# Mutations in a minibinder against acid stress protein IbaG

The target is acid stress protein IbaG from Buchnera aphidicola.

Target sequence: MKLLHTEIKNILKNKLLLKEIIIKGFEKNIEIIAIGQIFLNLKQVQRQKIIYAPLMKYFENNDIHSICIEAYTLKEWSKIQKKM

Starting binder sequence: PFLPPKVKFIIFFLFFLRQYLRKKKKAFTEEDKAIADELNKLMDAFYDVMDNGEKPSAELIESLKEALRKIKERLPAKYAEKAEEVLDALEKQQ

Predicted starting complex, target first:
């Protein structure tokens, strides 16, 4: 589980220009918070697709049951932190 | 962003299924290709509705469910099982 989280983080870092990646989850149910300007002017499903694409192999081999993604620009993330 | 967890699960599986079907396209009959093509069109319509923050029509939901049922018969058991979960989730969107 920890090895899977590290592997996913490295793949996303290598494939995408992200400011920060937070990976959580229990067993095969993975939660990802991705922060980066790559999401600027992209709608929510488009943001989901960008993250899913490099991870499809893990779903095919049943290492992952589900992936839940939250994708934010830097500005959006900053606004969330201020409301907290 | 405000996609409900069950909607995120639907989007995730449909995206996976599209990639999987592309890999299997050469092994498909013309009938299977037609089913996959119809499913792809319905997936795009569903994605557009979700991206606009709208509720999918009952017609779109039923069409998507019908197409998914047809392709489910062509999937390995582990993916057919997940497709059934998605069918249940789509039913609850109404």
């Amino acid at each position: 589980m920890k090895l899977l989280h590290t592997e996913i983080k490295n793949i996303l870092k290598n494939k995408l220009l992200l400011k920060e990646i937070i990976i959580k989850g229990f067993e095969k149910n993975i939660e990802i918070i991705a922060i980066g300007q790559i999401f600027l002017n992209l709608k929510q499903v488009q943001r989901q697709k960008i993250i899913y694409a490099p991870l499809m192999k893990y779903f095919e081999n049943n290492d992952i049951h589900s992936i839940c993604i939250e994708a934010y620009t830097l500005k959006e993330w900053s606004k969330i932190q201020k409301k907290m | 962003p405000f996609l409900p967890p069950k909607v995120k699960f639907i989007i995730f599986f449909l995206f996976f299924l599209r990639q999987y079907l592309r890999k299997k396209k050469k092994a498909f009959t013309e009938e299977d290709k037609a089913i996959a093509d119809e499913l792809n069109k319905l997936m795009d319509a569903f994605y557009d509705v979700m991206d606009n923050g709208e509720k999918p029509s009952a017609e779109l939901i039923e069409s998507l469910k019908e197409a998914l049922r047809k392709i489910k018969e062509r999937l390995p058991a582990k993916y057919a099982e997940k497709a059934e979960e998605v069918l249940d989730a789509l039913e609850k969107q109404q």

All structures and binding effects described here are computed, and none has been measured.

## Lys8→Gln

The Lys8→Gln variant's affinity for the target is estimated to be far higher than that of the starting design. In binder helix 1, Lys8 packs against target Cys68 and hydrogen-bonds to the backbone of Ile69. Gln8 keeps these contacts, adds packing and a hydrogen bond with target Gln48, and bonds through its own backbone to target Tyr52. A neutral amide, able to both donate and accept hydrogen bonds, probably suits this site better than a positive charge. This design becomes the running best.

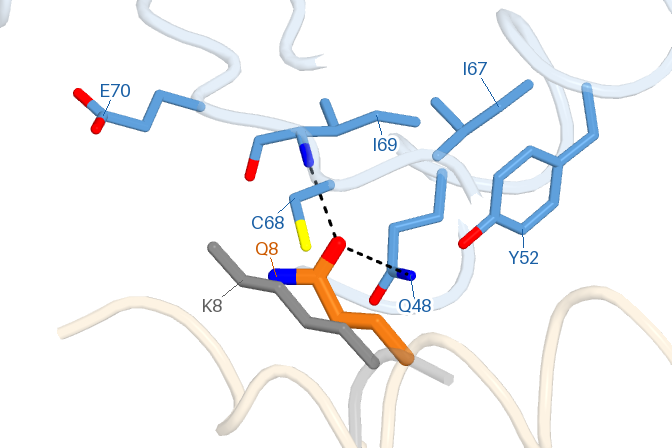
Lys8→Gln beside target Gln48, Tyr52, Cys68 and Ile69, with the old side chain in gray, the new one in orange and target residues in blue. Each close-up shows one of several predicted models, with close polar atoms joined by dashes; some don't hold up in repeat predictions, and the text doesn't count them.

## Leu3→Val

With Leu3→Val, the binder is predicted to hold the target more loosely than the running best does. Leu3, in the binder's N-terminal loop, rests against target Gln44, whereas the shorter valine only grazes Gln44 and Gln48. Neighbouring binder Phe2 also loses target Gln44 and Ala71, suggesting that leucine's reach helps seat the loop. Leu3 is retained.

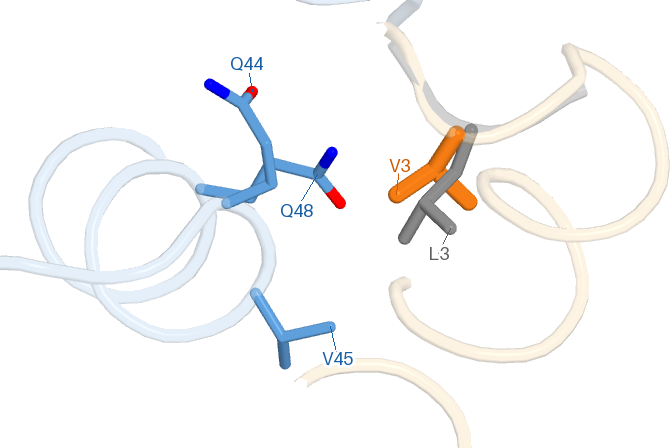
Leu3→Val with target Gln44, Val45 and Gln48.

## Phe2→Tyr

Under the Phe2→Tyr variant, interaction with the target is expected to be disfavoured relative to the running best. In the same loop, Phe2 lies against target Gln44, Glu70, Ala71 and Tyr72, but tyrosine keeps only Glu70. The added hydroxyl finds no hydrogen-bond partner on the target and may be hard to accommodate here. Phe2 stays.

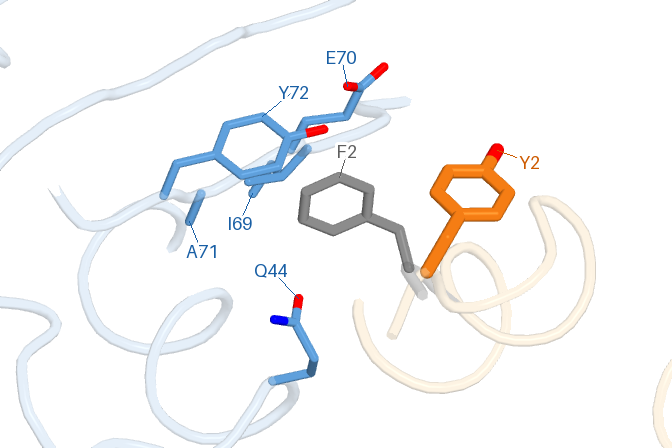
Phe2→Tyr with target Gln44, Glu70, Ala71 and Tyr72.

## Pro1→His

For the binder in complex with the target, Pro1→His is modelled as a roughly affinity-neutral change. Proline and histidine alike merely brush target Gln44, so the binder's first residue seems to contribute little. The mutation is not carried forward.

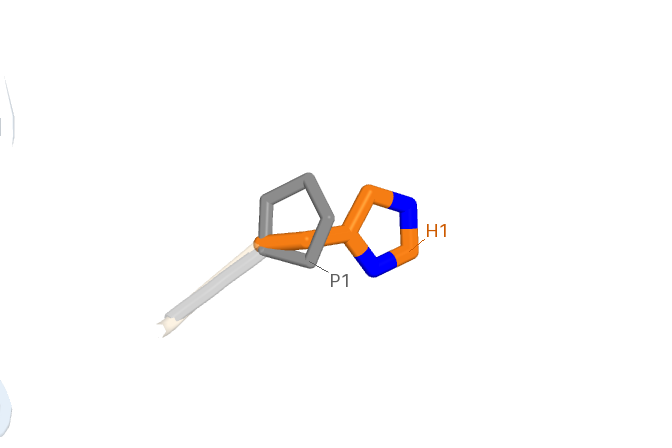
Pro1→His, with no target residue close enough to be drawn.

## Asp51→Tyr

Relative to the running best, Asp51→Tyr is predicted to make a far poorer binder. Asp51, in binder helix 2, packs against target Lys43 and Val45 and hydrogen-bonds to the backbone of Gln44 and Val45. These residues lie at the start of a target helix, where exposed backbone NH groups typically welcome a small, negatively charged acceptor.

Tyrosine packs against target Gln44, Val45 and Gln48 and hydrogen-bonds to Gln48, but gives up the backbone bonds. Binder Phe2 and Leu3 also lose Gln44. The new contacts apparently cannot replace the aspartate's helix cap, and Asp51 is kept.

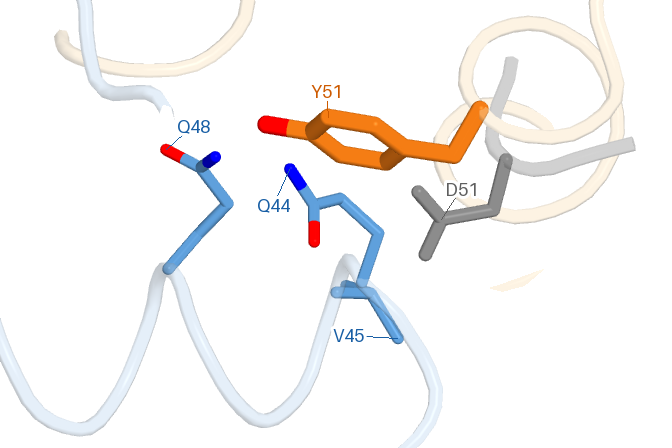
Asp51→Tyr with target Gln44, Val45 and Gln48, the old binder being laid onto the new pose.

## Phe15→Tyr

The Phe15→Tyr variant's affinity is estimated to be higher than that of the running best. In binder helix 1, both rings lie against target Lys49, Tyr52 and Ala53, although tyrosine no longer touches Met56. Next door, binder Phe16 trades target Glu60 for Tyr52 and Leu55, while the backbone bond from binder Gln8 to Tyr52 disappears. The hydroxyl makes no hydrogen bond to the target, so any benefit may come from the resettled packing. Tyr15 is carried forward.

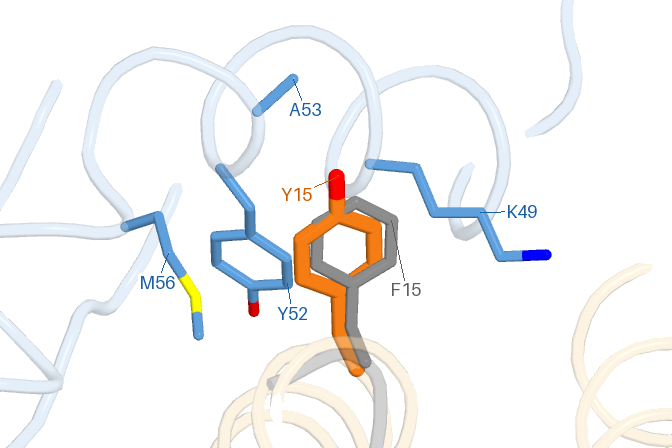
Phe15→Tyr with target Lys49, Tyr52, Ala53 and Met56.

## Phe12→Met

Phe12→Met is predicted to tighten binding over the running best. From binder helix 1, Phe12 reaches target Tyr52, Phe59 and the stretch from Ile64 to Ile67. Methionine keeps Tyr52, Phe59, Ser66 and Ile67 but drops Ile64 and His65. Since it gains no new partner, its advantage may be one of fit: a flexible hydrophobic chain can adapt to the space between the target's helix and strand more readily than a rigid ring. Met12 joins the running best.

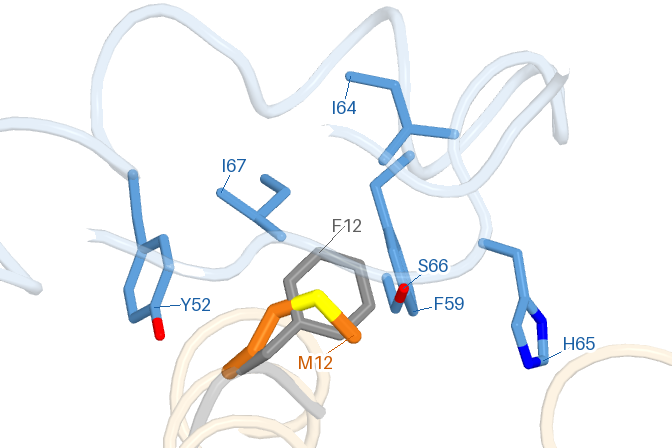
Phe12→Met with target Tyr52, Phe59, Ser66 and Ile67.

## Phe2→Thr

Under Phe2→Thr, interaction with the target is expected to be essentially unaffected. The small threonine only skims target Gln44, Ile69, Glu70 and Tyr72, replacing the fuller packing of the binder's phenylalanine. The ring therefore appears dispensable, and lost packing alone is unlikely to explain the earlier tyrosine result. The running best keeps Phe2.

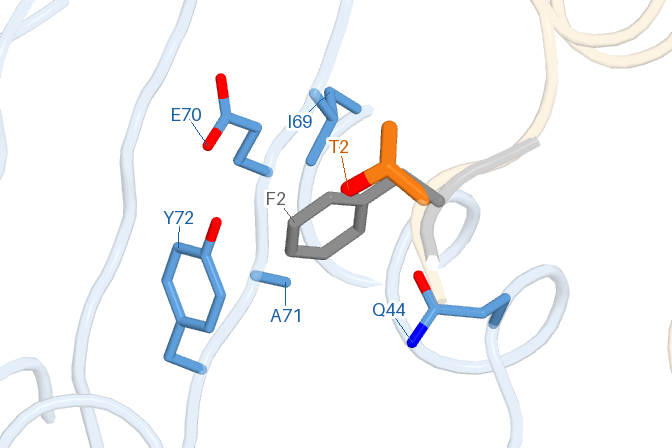
Phe2→Thr with target Gln44, Ile69, Glu70 and Tyr72.

## Phe9→Ser + Ile11→Leu + Tyr15→Gln

Together, Phe9→Ser + Ile11→Leu + Tyr15→Gln are modelled as a strongly affinity-reducing change. All three lie in binder helix 1. Ser9 gives up phenylalanine's packing on target His65 and Ser66, Leu11 meets target Val45 as isoleucine did, and Gln15 keeps target Lys49 and Tyr52 but loses Ala53. Replacing two aromatic rings with polar groups plausibly strips away useful hydrophobic surface, though no single mutation can be blamed. None is kept.

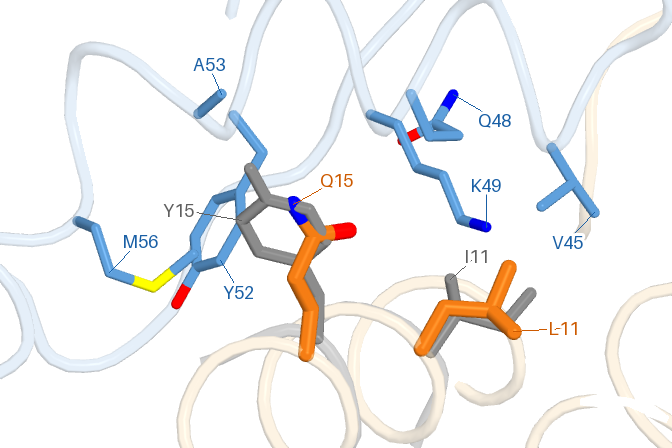
Tyr15→Gln and Ile11→Leu with target Val45, Lys49, Tyr52 and Ala53.

## Tyr47→Leu + Asp51→Tyr + Glu85→Arg

Relative to the running best, Tyr47→Leu + Asp51→Tyr + Glu85→Arg is expected to give a much weaker binder. In binder helix 2, Tyr47 packs against target Val45 and Lys49, whereas leucine makes no stable contact. Tyr51 again forfeits the backbone bonds to target Gln44 and Val45, this time turning to Gln46. In binder helix 4, Arg85 keeps glutamate's hydrogen bonding to target His65 and adds packing and a bond to that residue's backbone.

Asp51→Tyr carries a large predicted penalty on its own and could account for the result, leaving the other mutations' effects unresolved. The set is discarded.

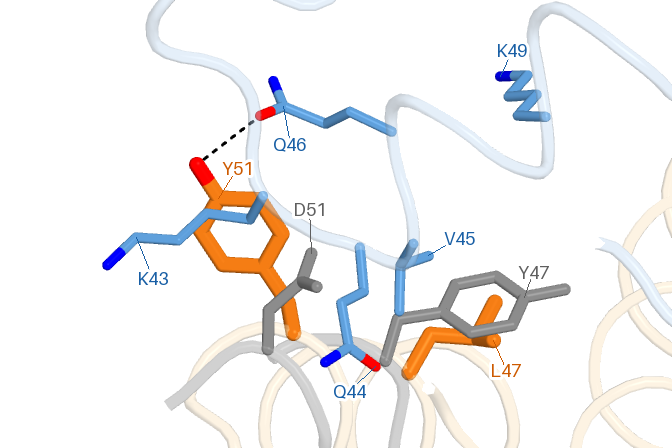
Asp51→Tyr and Tyr47→Leu with target Gln44, Val45, Gln46 and Lys49.

## Glu73→Pro

The Glu73→Pro variant's affinity is estimated to be close to that of the running best. Neither residue at this position in binder helix 3 makes lasting contact with the target. Proline tends to disrupt helices, so the result should not be read as evidence that the binder's fold is equally stable. Glu73 remains.

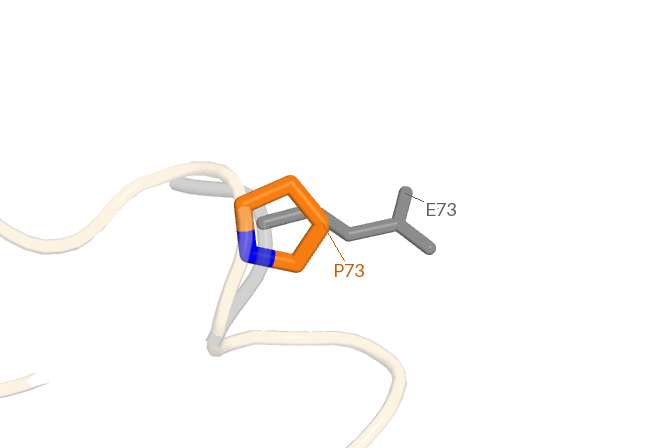
Glu73→Pro, with no target residue near enough to be shown.

## Phe9→Tyr

With Phe9→Tyr, the binder is predicted to bind about as tightly as the running best. Either ring packs against target His65 and Ser66, and the hydroxyl adds no bond to the target. Binder Phe13 loses target Phe59 and binder Glu85 loses its bond to His65, with no clear net cost. Phe9 is retained.

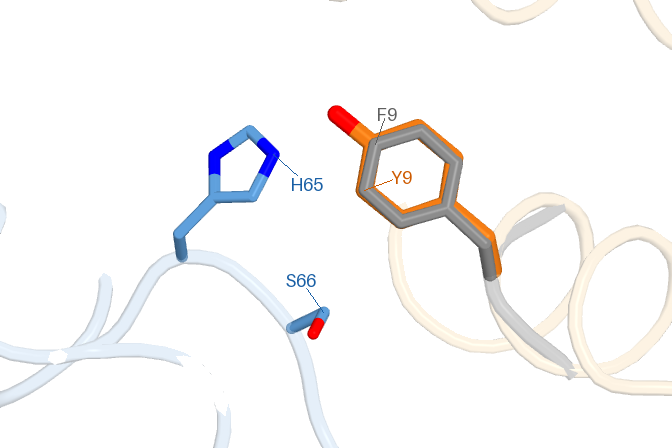
Phe9→Tyr with target His65 and Ser66.

## Gln8→His + Met12→Val + Tyr15→Val

Under Gln8→His + Met12→Val + Tyr15→Val, interaction with the target is expected to be strongly disfavoured. The modelled binder has no reliable placement, so new contacts cannot be assigned. In the running best, these residues line one face of binder helix 1 and all meet target Tyr52. Short, β-branched valines would have less reach and favour a helix less, while histidine may not reproduce glutamine's bond to the target Ile69 backbone. The contributions cannot be separated, and none of the mutations is adopted.

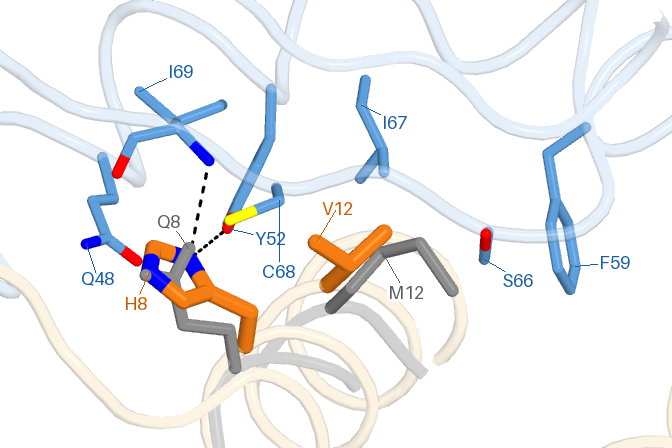
Gln8→His and Met12→Val with target Gln48, Tyr52, Phe59, Ile67 and Ile69.

## Phe2→Ile

Phe2→Ile is modelled as an approximately affinity-neutral change. Isoleucine preserves the binder loop's packing on target Glu70 and Tyr72 while releasing Gln44 and Ala71. As with threonine, a smaller side chain is tolerated, which points to something particular to tyrosine, perhaps its greater length, as the source of that variant's predicted penalty. Phe2 stays in place.

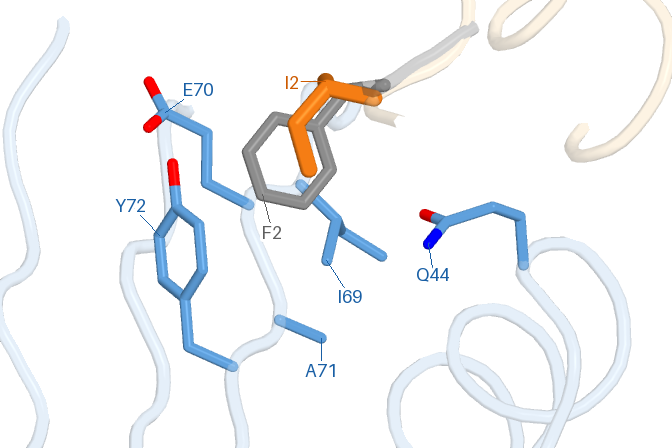
Phe2→Ile with target Gln44, Glu70, Ala71 and Tyr72.

## Pro1→Ser + Tyr47→Phe + Lys78→His

Relative to the running best, Pro1→Ser + Tyr47→Phe + Lys78→His is predicted to make a better binder. Ser1 loses proline's faint contact with target Gln44, and Phe47 packs against target Val45 and Lys49 just as tyrosine does. In binder helix 4, His78 preserves lysine's hydrogen bond to the target Glu60 backbone and adds packing on Asn62. Nearby, binder Lys82 gains a hydrogen bond to Asn62. Closer engagement of this target loop may help, but no variant isolates the cause. All three mutations are carried forward.

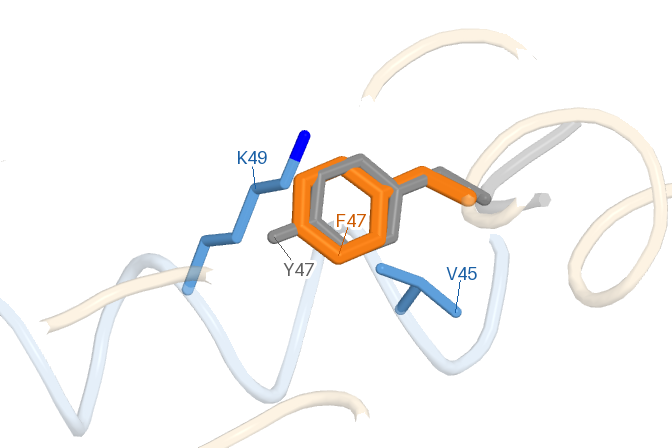
Tyr47→Phe with target Val45 and Lys49.

## Lys82→Asn

The Lys82→Asn variant's affinity is estimated to be similar to that of the running best. From binder helix 4, Lys82 packs against target Phe59 and His65 and hydrogen-bonds to Asn62 and His65. The shorter asparagine makes only glancing contact with Phe59 and His65, while binder Gln8 regains its backbone bond to target Tyr52. The lysine's bonds may be worth little, or their loss may be offset. Lys82 is retained.

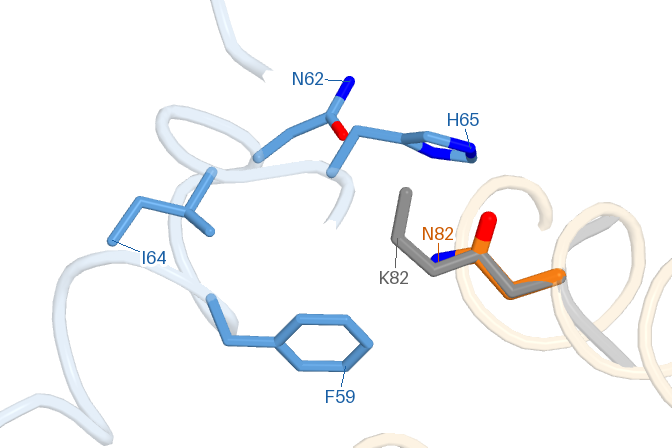
Lys82→Asn with target Phe59, Asn62 and His65.

## Final design

The best design overall carries Pro1→Ser + Lys8→Gln + Phe12→Met + Phe15→Tyr + Tyr47→Phe + Lys78→His. It is predicted to bind far better than the starting design, and its interface is modelled with confidence.

Final binder sequence: SFLPPKVQFIIMFLYFLRQYLRKKKKAFTEEDKAIADELNKLMDAFFDVMDNGEKPSAELIESLKEALRKIKERLPAHYAEKAEEVLDALEKQQ

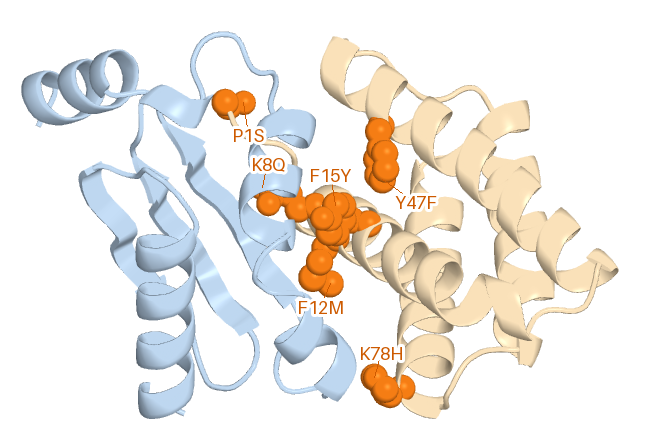
The whole final complex, with the target in pale blue, the binder in pale orange and the side chains that differ from the start as orange spheres.

## What the predictions favour against IbaG

The predictions favour a largely hydrophobic binder helix laid across target Tyr52, Met56, Phe59 and Ile67. Binder position 8 does best with a neutral amide that reaches target Gln48 and the Ile69 backbone. Position 12 prefers flexible methionine to phenylalanine, and position 15 prefers tyrosine, lying against target Lys49, Tyr52 and Ala53. Binder Phe13 and Phe16 extend this surface, and position 9 accepts either phenylalanine or tyrosine.

At the start of the target's Gln44 helix, the models favour binder Asp51 as a compact partner for the backbone, with Leu3 retained nearby. An aromatic ring at position 47 covers target Val45 and Lys49, although it is not tested alone. On the other flank, binder Lys23 forms a salt bridge with target Glu60 and His78 bonds to that residue's backbone. Binder positions 1 and 82 appear more forgiving, and position 2 tolerates smaller residues.

The predictions argue against tyrosine in place of Asp51, valine at position 3, tyrosine at position 2, and replacing several large side chains of helix 1 with smaller or more polar ones at once.